# Side-chain replacements in a nanobody modelled against a phage terminase small subunit

The surface covered by the binder is largely helical, mixes nonpolar and charged side chains, and extends to the target's amino terminus. It belongs to a P27 family phage terminase small subunit from Lactobacillales, possibly a single domain of that protein. The binder is a nanobody of 125 residues. All structures and binding effects described here are computed, and none is measured.

Target sequence: MAISLTKIKNTLLSKIDKEDSVEVEKVERYIYLVKLLRHLTDIVDKEGATTVTNNGPQKFTKPHPALVELSKINSQLIALEKTFNFRPVVKDKAKLAVLKNSDDDKRVSLV

Starting nanobody: QVQLVESGGGSVQAGGSLRLSCAASGYIIGAAVIGWFRQAPGKEREGVAALNILLAKTYYADSVKGRFTVSLDNAKNTVYLQMNSLKPEDTALYYCAATRNALAPPLRPGAYDYWGQGTQVTVSA

Predicted structure:
């Protein structure tokens, strides 16, 4: 299954007021953070969740430095998602149609 | 505010197939981690499959690998669990769950914030 950043971005853009530049900037920032999350996760997958630090004849196992950054990015993503001003999935025309015709219960547009 | 509604459960003979749906409202399922869980009578709830949309990764319990597949329909804000080659031991109440935490352990029930009501799957011999 391919879950592209473009699909996530388009999903978010469909849920906000595209004329609100603050909301649009939040979407751009969200996508940037998801890109970093994926990149750092790939690094940890490749290098392992721990690293070995040599200190003369002794070896120390430490958490991979990216784990702290992943935690920070994850927290920022959660916080940012909570700040979006999402509107109904279906725009004004479909919402008006739902009010006029109660039999049309499948007019909700999903992203 | 978030609602998850499962559907597609039912009775089927061993070897058969079912597709469960998890429809979300009040939230964007396309930017979440979605897990499928099951609980048979007298047993603990166990992770079956998960889809981490933010990381673009899927996860499966060993008992279902090769038989079950998770997928996403963004347009319908719905996640599916396709269950093939069903066995009597797959009989359980199936739940979907969601979290915003992209680093959640994907098959651990405690990692999830929102839960559906469950849909029954019964597989007869």

Residues are numbered sequentially along each chain, without an antibody numbering scheme. Replacements always refer to the binder. Each mutant is built on and compared with the parent, meaning the best design up to that point.

## 1. p.Arg100Asn/p.Ala102Tyr

Taken as a pair, p.Arg100Asn/p.Ala102Tyr appears to disfavor predicted binding. In CDR3, Asn100 exchanges arginine's salt bridge to target Glu81 for a hydrogen bond. Tyr102 adds hydrogen bonds to target Tyr30 and Glu81 and packs against Leu37, Asn74 and Leu77. However, the pose shifts, and CDR2 loses contacts with target Met1, Ile3 and Arg38. These losses may outweigh the gains, and the parent is retained.

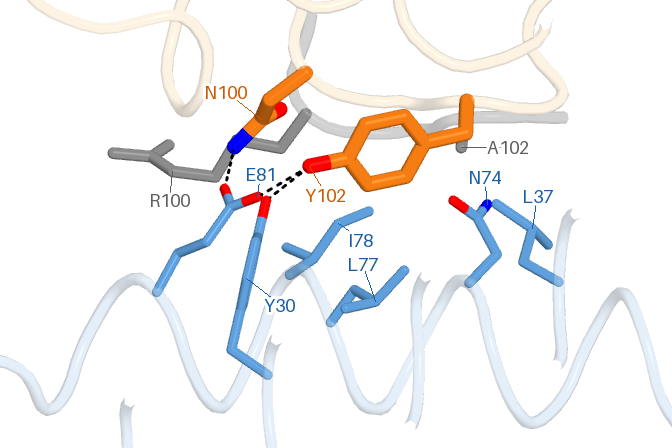
Replacements p.Arg100Asn/p.Ala102Tyr near target Tyr30, Asn74 and Glu81, with old side chains in gray, new ones in orange and target residues in blue. These views use one predicted model apiece and draw its polar contacts as dashes; some don't hold up in repeat predictions, and the text doesn't count them.

## 2. p.Gly30Met

If p.Gly30Met is introduced, binding is predicted to improve. Gly30 in CDR1 only grazes target Ile8, whereas methionine reaches target Leu12, Tyr30, Glu81, Phe84 and Phe86. Its flexible side chain plausibly fills a mostly nonpolar space that glycine leaves empty. Although the pose shifts and binder Leu51 and Ile53 release target Ile3, this mutant becomes the parent.

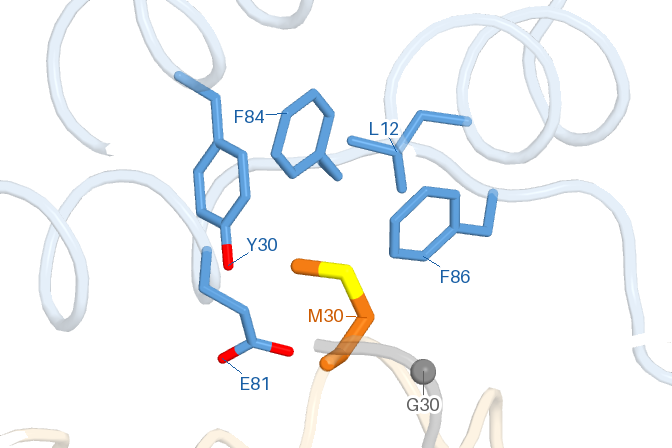
Replacement p.Gly30Met near target Leu12, Tyr30, Phe84 and Phe86, with the old binder laid onto the new pose.

## 3. p.Lys57Leu/p.Arg100Tyr

Consider next p.Lys57Leu/p.Arg100Tyr, which severely impairs predicted binding. In the parent, Lys57 of CDR2 pairs with target Asp45, and Arg100 with target Glu81. The mutant cannot be placed reliably on the target. Removing positive charge opposite these acidic residues is a likely cause, though neither replacement can be blamed individually. The parent stands.

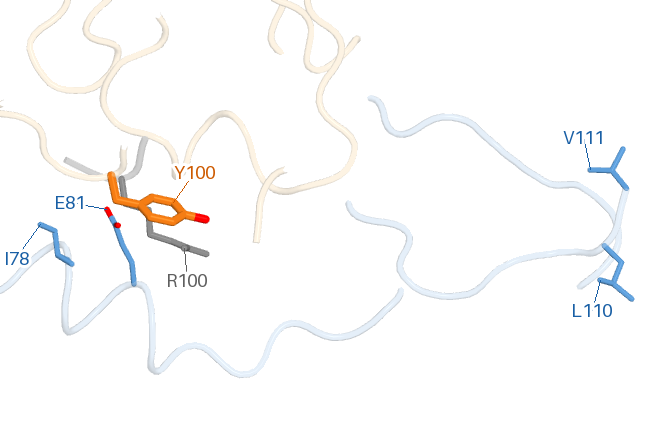
Replacement p.Arg100Tyr near target Ile78 and Glu81.

## 4. p.Ala102Tyr/p.Tyr114Ile

For p.Ala102Tyr/p.Tyr114Ile, the predicted effect on binding is strongly unfavorable, and neither replacement is kept. Tyr102 preserves alanine's backbone hydrogen bond to target Asn74, adds a hydrogen bond to Tyr30 and packs against Leu37, Asn74 and Leu77. Position 114, also in CDR3, makes no persistent target contact with either side chain. The pose again shifts, so tyrosine may be too bulky at 102, although an indirect effect of Ile114 on the loop remains possible.

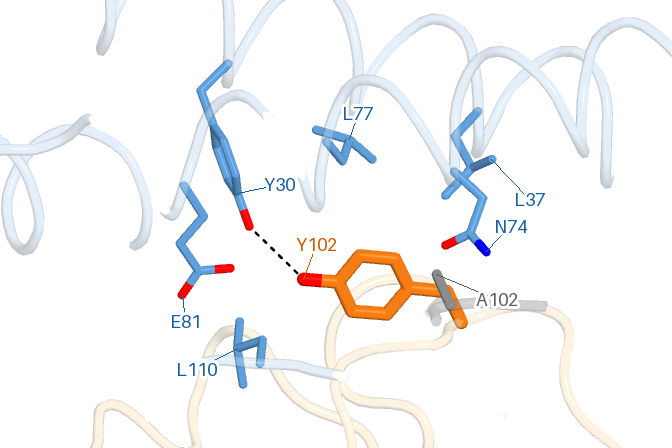
Replacement p.Ala102Tyr near target Tyr30, Leu37, Asn74 and Leu77.

## 5. p.Leu103Gln

Taken on its own, p.Leu103Gln appears to weaken modelled binding. Leu103 in CDR3 lies against target Leu70 and Asn74, whereas glutamine keeps only Leu70. Nearby contacts rearrange, and binder Asn101 loses its hydrogen bond to target Asn74. A polar amide probably suits this surface less well than a branched hydrocarbon, and leucine stays.

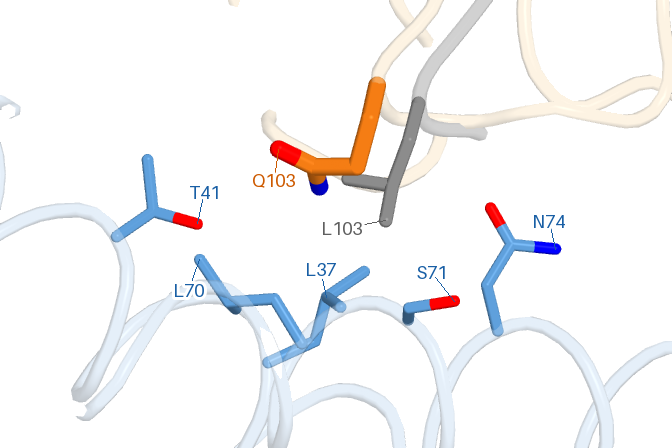
Replacement p.Leu103Gln near target Leu70 and Asn74.

## 6. p.Arg100Gln/p.Asn101Tyr

If p.Arg100Gln/p.Asn101Tyr is introduced, binding is expected to weaken. Gln100 forms hydrogen bonds with target Glu81 and, through the backbone, Asn74, but cannot sustain the salt bridge. Tyr101 gives up asparagine's hydrogen bond to target Asn74 and rests on Ile78, while the pose shifts. The new packing seems not to compensate for the lost polar interactions, and the parent is unchanged.

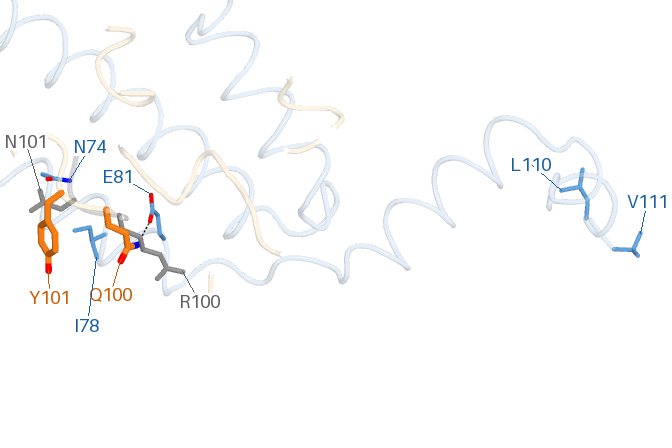
Replacements p.Arg100Gln/p.Asn101Tyr near target Asn74, Ile78 and Glu81.

## 7. p.Lys57Arg/p.Asn101Asp

Consider now p.Lys57Arg/p.Asn101Asp, which strengthens predicted binding. Where lysine pairs only with target Asp45, the broader guanidinium group of Arg57 also engages Asp42. Asp101 keeps the hydrogen bond to target Asn74, and binder Leu51 and Ile53 regain their packing on target Ile3. The benefit cannot be divided between the replacements from this comparison, and both pass into the new parent.

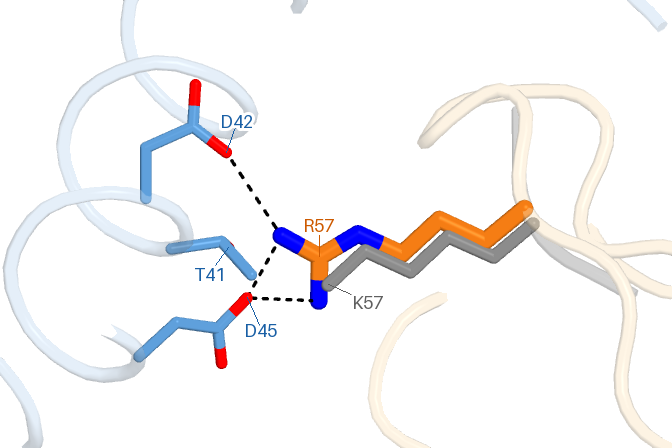
Replacement p.Lys57Arg near target Thr41, Asp42 and Asp45.

## 8. p.Leu103Phe

For p.Leu103Phe, the computed effect on binding is strongly unfavorable. The ring retains leucine's contacts with target Leu70 and Asn74 and extends to Leu37. Meanwhile, binder Leu55 loses target Arg38, binder Leu54 moves off target Tyr30, and binder Asp101 loses its hydrogen bond. The larger side chain probably displaces its neighbors, so that its added contact comes at their expense. Leucine is retained.

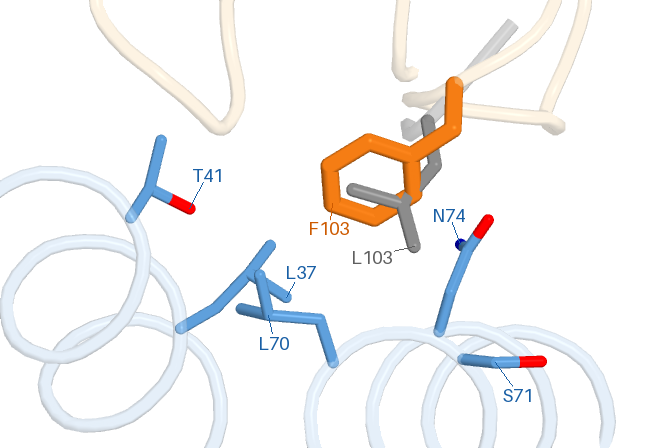
Replacement p.Leu103Phe near target Leu37, Leu70 and Asn74.

## 9. p.Leu55Trp

In isolation, p.Leu55Trp appears to disfavor predicted binding severely. Leu55 in CDR2 sits against Leu37, Arg38 and Thr41 on a target helix. With tryptophan, no dependable binding geometry emerges, which suggests that this closely fitted site cannot accommodate an indole ring. The mutant is set aside.

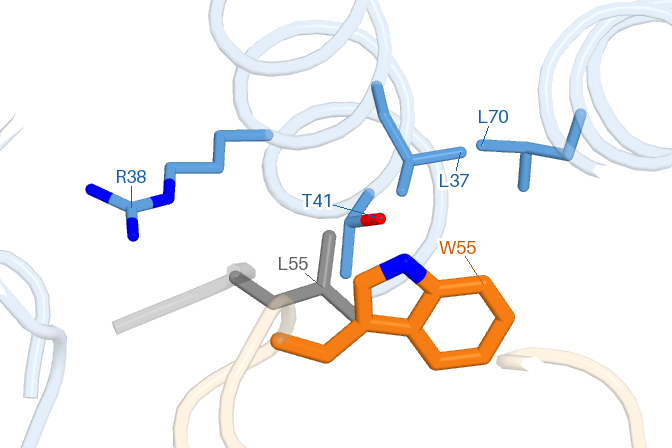
Replacement p.Leu55Trp near target Leu37, Arg38 and Thr41.

## 10. p.Leu51Trp/p.Ala56Glu

With p.Leu51Trp/p.Ala56Glu in CDR2, binding is predicted to weaken. Glu56 forms a salt bridge with target Arg38 in place of alanine's contact with Ile3. Trp51 fails to keep leucine's packing on target Met1 and Ile3, and binder Ile53 also releases Ile3. The new charge pair apparently does not offset the loss of nonpolar contact at the amino terminus, and the parent stands.

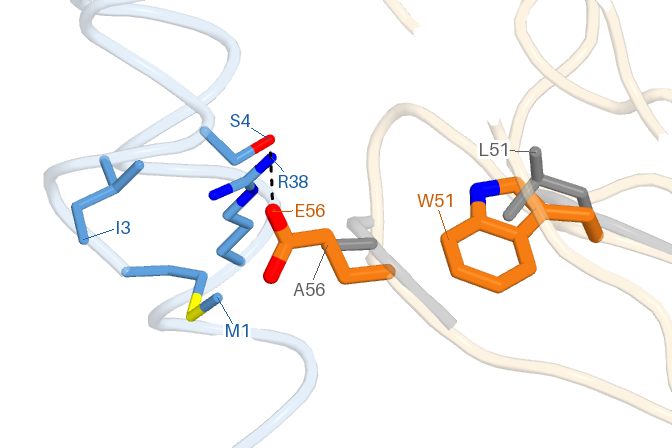
Replacements p.Leu51Trp/p.Ala56Glu near target Met1, Ile3 and Arg38.

## 11. p.Ala31Leu/p.Leu54Pro

The next mutant, p.Ala31Leu/p.Leu54Pro, improves predicted binding. Ala31 in CDR1 has no lasting target contact, whereas Leu31 packs against target Leu12, Tyr30 and Glu81. Pro54 in CDR2 relinquishes leucine's contact with target Tyr30 but keeps the backbone hydrogen bond to Arg38. CDR1 also rearranges: binder Ile28 takes over target Lys15 and Phe86 from binder Tyr27, and binder Met30 replaces Ile29 against target Ile8.

Leu31 may fill space vacated by Leu54 while proline stiffens CDR2, but their contributions are not separated. Both are carried into the new parent.

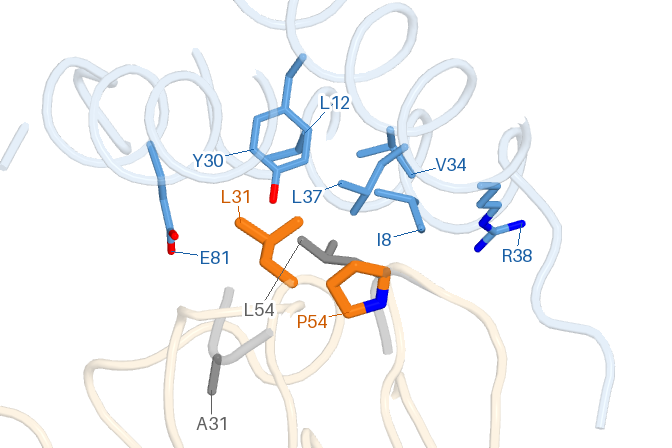
Replacements p.Ala31Leu/p.Leu54Pro near target Leu12, Tyr30, Arg38 and Glu81.

## 12. p.Ile28Thr/p.Arg100Lys

For p.Ile28Thr/p.Arg100Lys, the predicted effect on binding is about neutral. The smaller Thr28 keeps target Lys15 but loses Phe86, and binder Leu31 slips off target Glu81. Lys100 preserves the salt bridge to that glutamate. The lost packing therefore seems to matter little, but with no gain the parent is retained.

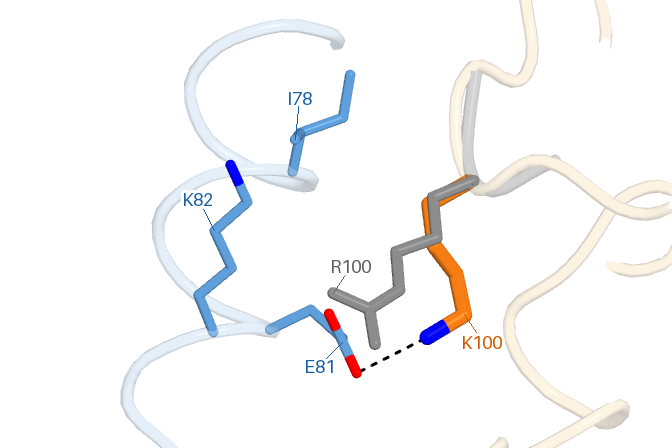
Replacement p.Arg100Lys near target Ile78, Glu81 and Lys82.

## 13. p.Ile28Leu

Taken on its own, p.Ile28Leu appears to be binding-neutral in the model. Leucine covers target Lys15 and Phe86 just as isoleucine does, and binder Arg57 gains a contact with target Thr41. This CDR1 position seems indifferent to where the side chain branches, and Ile28 stays.

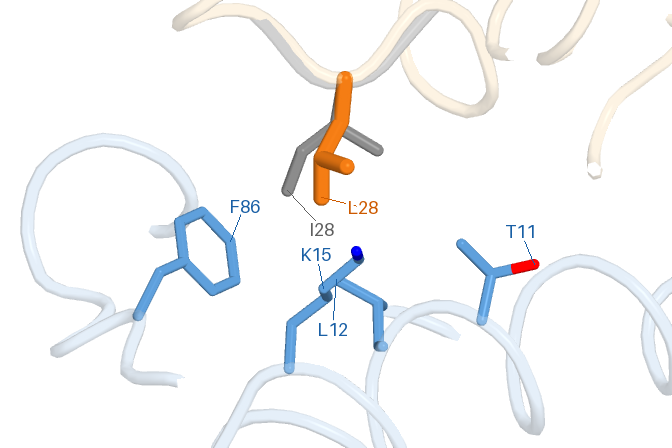
Replacement p.Ile28Leu near target Lys15 and Phe86.

## 14. p.Ala56Gly/p.Arg100Lys

If p.Ala56Gly/p.Arg100Lys is introduced, binding is expected to stay about the same. Gly56, like alanine, only brushes the target's amino terminus and Arg38, so the methyl group probably contributes little. Lys100 again pairs with target Glu81, and binder Ile53 adds a contact with target Ile8. The parent is unchanged.

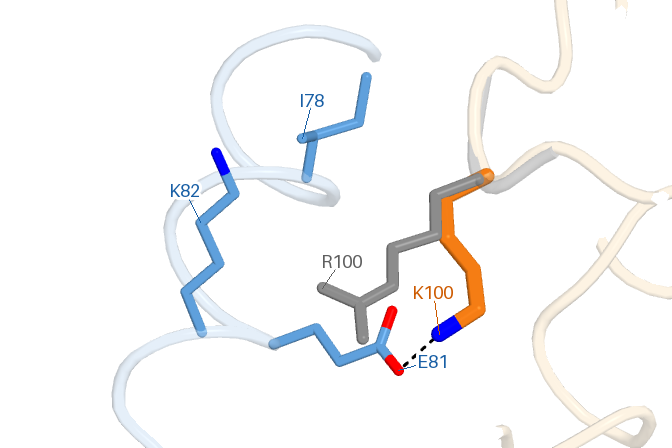
Replacement p.Arg100Lys beside target Glu81, with Ile78 and Lys82 nearby.

## 15. p.Leu31Phe/p.Leu55Glu

Consider next p.Leu31Phe/p.Leu55Glu, which greatly weakens predicted binding. No reliable complex is obtained. Phenylalanine may overfill the space that Leu31 occupies between target Leu12, Tyr30 and Glu81. Glutamate puts a charge where Leu55 packs against target Leu37, Arg38 and Thr41, which could be costly despite the nearby arginine. Either replacement could be responsible, and neither is kept.

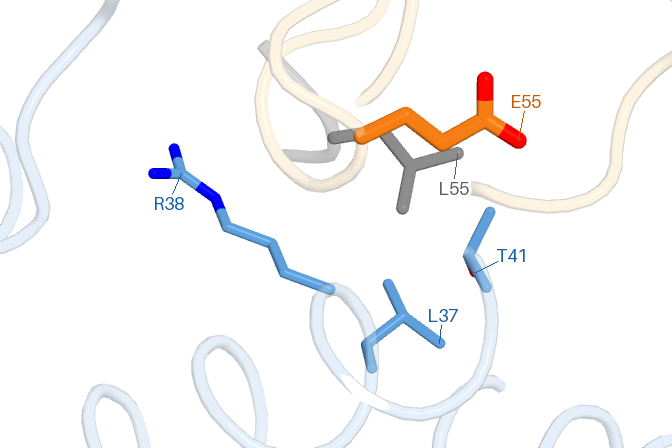
Replacement p.Leu55Glu near target Leu37, Arg38 and Thr41, with the mutant laid onto the parent's pose.

## 16. p.Leu51Ile/p.Leu103Phe

For p.Leu51Ile/p.Leu103Phe, the computed effect on binding is unfavorable. Ile51 keeps target Met1 and adds Ile3. Phe103 again extends to target Leu37, and binder Leu55 again loses target Arg38. This recurrence points to crowding by the ring as the likelier cause, leaving the value of Ile51 unresolved. The parent stands.

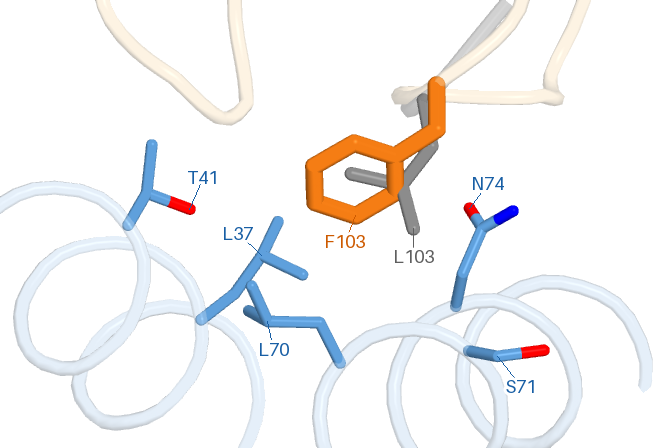
Replacement p.Leu103Phe near target Leu37, Thr41, Leu70 and Asn74.

## 17. p.Arg100Lys

On its own, p.Arg100Lys appears neutral for predicted binding. Lysine reproduces both the packing and the salt bridge that arginine makes with target Glu81. Since the mutants with asparagine, tyrosine or glutamine here all fare worse, positive charge seems to be the relevant property, although each of those carries another replacement. Arg100 is retained.

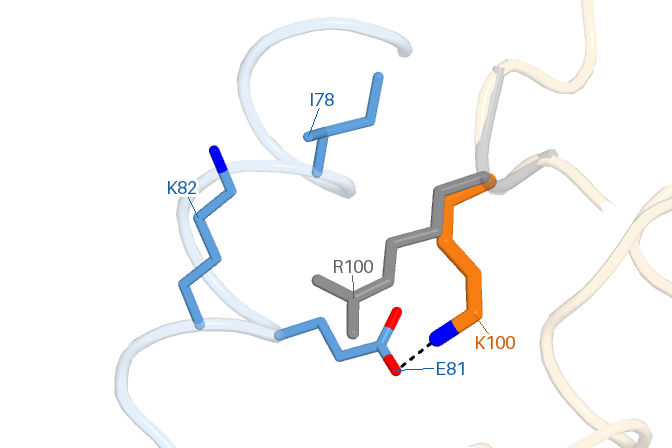
Replacement p.Arg100Lys near target Glu81 and the flanking Ile78 and Lys82.

## 18. p.Arg57Lys

If p.Arg57Lys is introduced, predicted binding stays about the same, and the parent is kept. Lysine maintains the salt bridge to target Asp45 but loses the one to Asp42, which thus seems dispensable. The earlier gain from p.Lys57Arg/p.Asn101Asp may therefore owe more to Asp101, although the binder has since changed elsewhere.

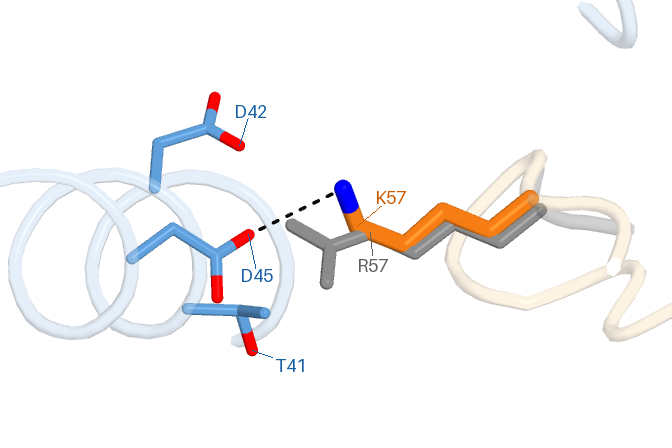
Replacement p.Arg57Lys near target Asp42 and Asp45.

## The resulting design and the preferences of the target

The best design is mutant 11, which carries p.Gly30Met/p.Ala31Leu/p.Leu54Pro/p.Lys57Arg/p.Asn101Asp. It is predicted to bind far better than the starting nanobody, and its interface is modelled with confidence.

Final nanobody: QVQLVESGGGSVQAGGSLRLSCAASGYIIMLAVIGWFRQAPGKEREGVAALNIPLARTYYADSVKGRFTVSLDNAKNTVYLQMNSLKPEDTALYYCAATRDALAPPLRPGAYDYWGQGTQVTVSA

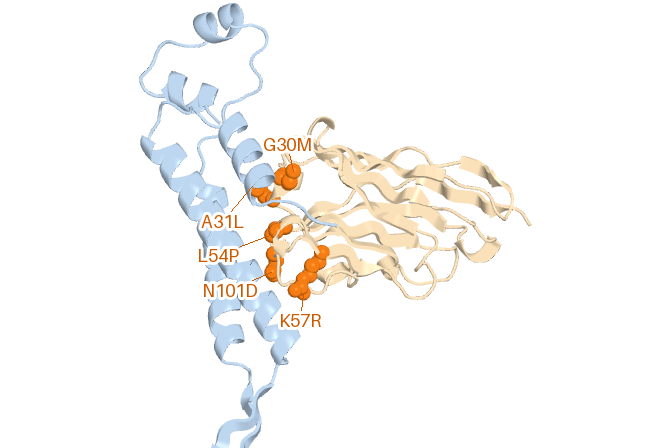
The whole final complex, with the target in pale blue, the binder in pale orange and side chains that differ from the start as orange spheres.

The predictions favor a CDR1 that covers the target's nonpolar surface with aliphatic or sulfur-containing side chains. In the final design, Leu31 lies against target Leu12, Tyr30 and Glu81, while Met30 has moved to target Lys7, Ile8 and Thr11. Position 28 tolerates isoleucine, leucine or threonine. The binder's framework Asn74 adds a hydrogen bond to target Thr11.

In CDR2, the favored arrangement places Leu51 and Ile53 on the target's amino terminus, the backbone of Ile53 and Pro54 in hydrogen-bonding contact with target Arg38, and Leu55 against the same helix. In CDR3, Asp101 and the backbone of Ala102 form hydrogen bonds to target Asn74, with Leu103 packed alongside on target Leu70. Positive charges are favored at binder positions 57 and 100, opposite target Asp45 and Glu81, where lysine and arginine appear interchangeable.

The predictions most clearly disfavor tryptophan at 55 and either phenylalanine or glutamine at 103. Paired replacements also argue, less directly, against aromatic rings at 31, 51, 101 and 102, glutamate at 55, and loss of charge at 57 or 100. Overall, they favor filling vacant space with moderately sized nonpolar side chains, while avoiding extra bulk where the binder already fits closely.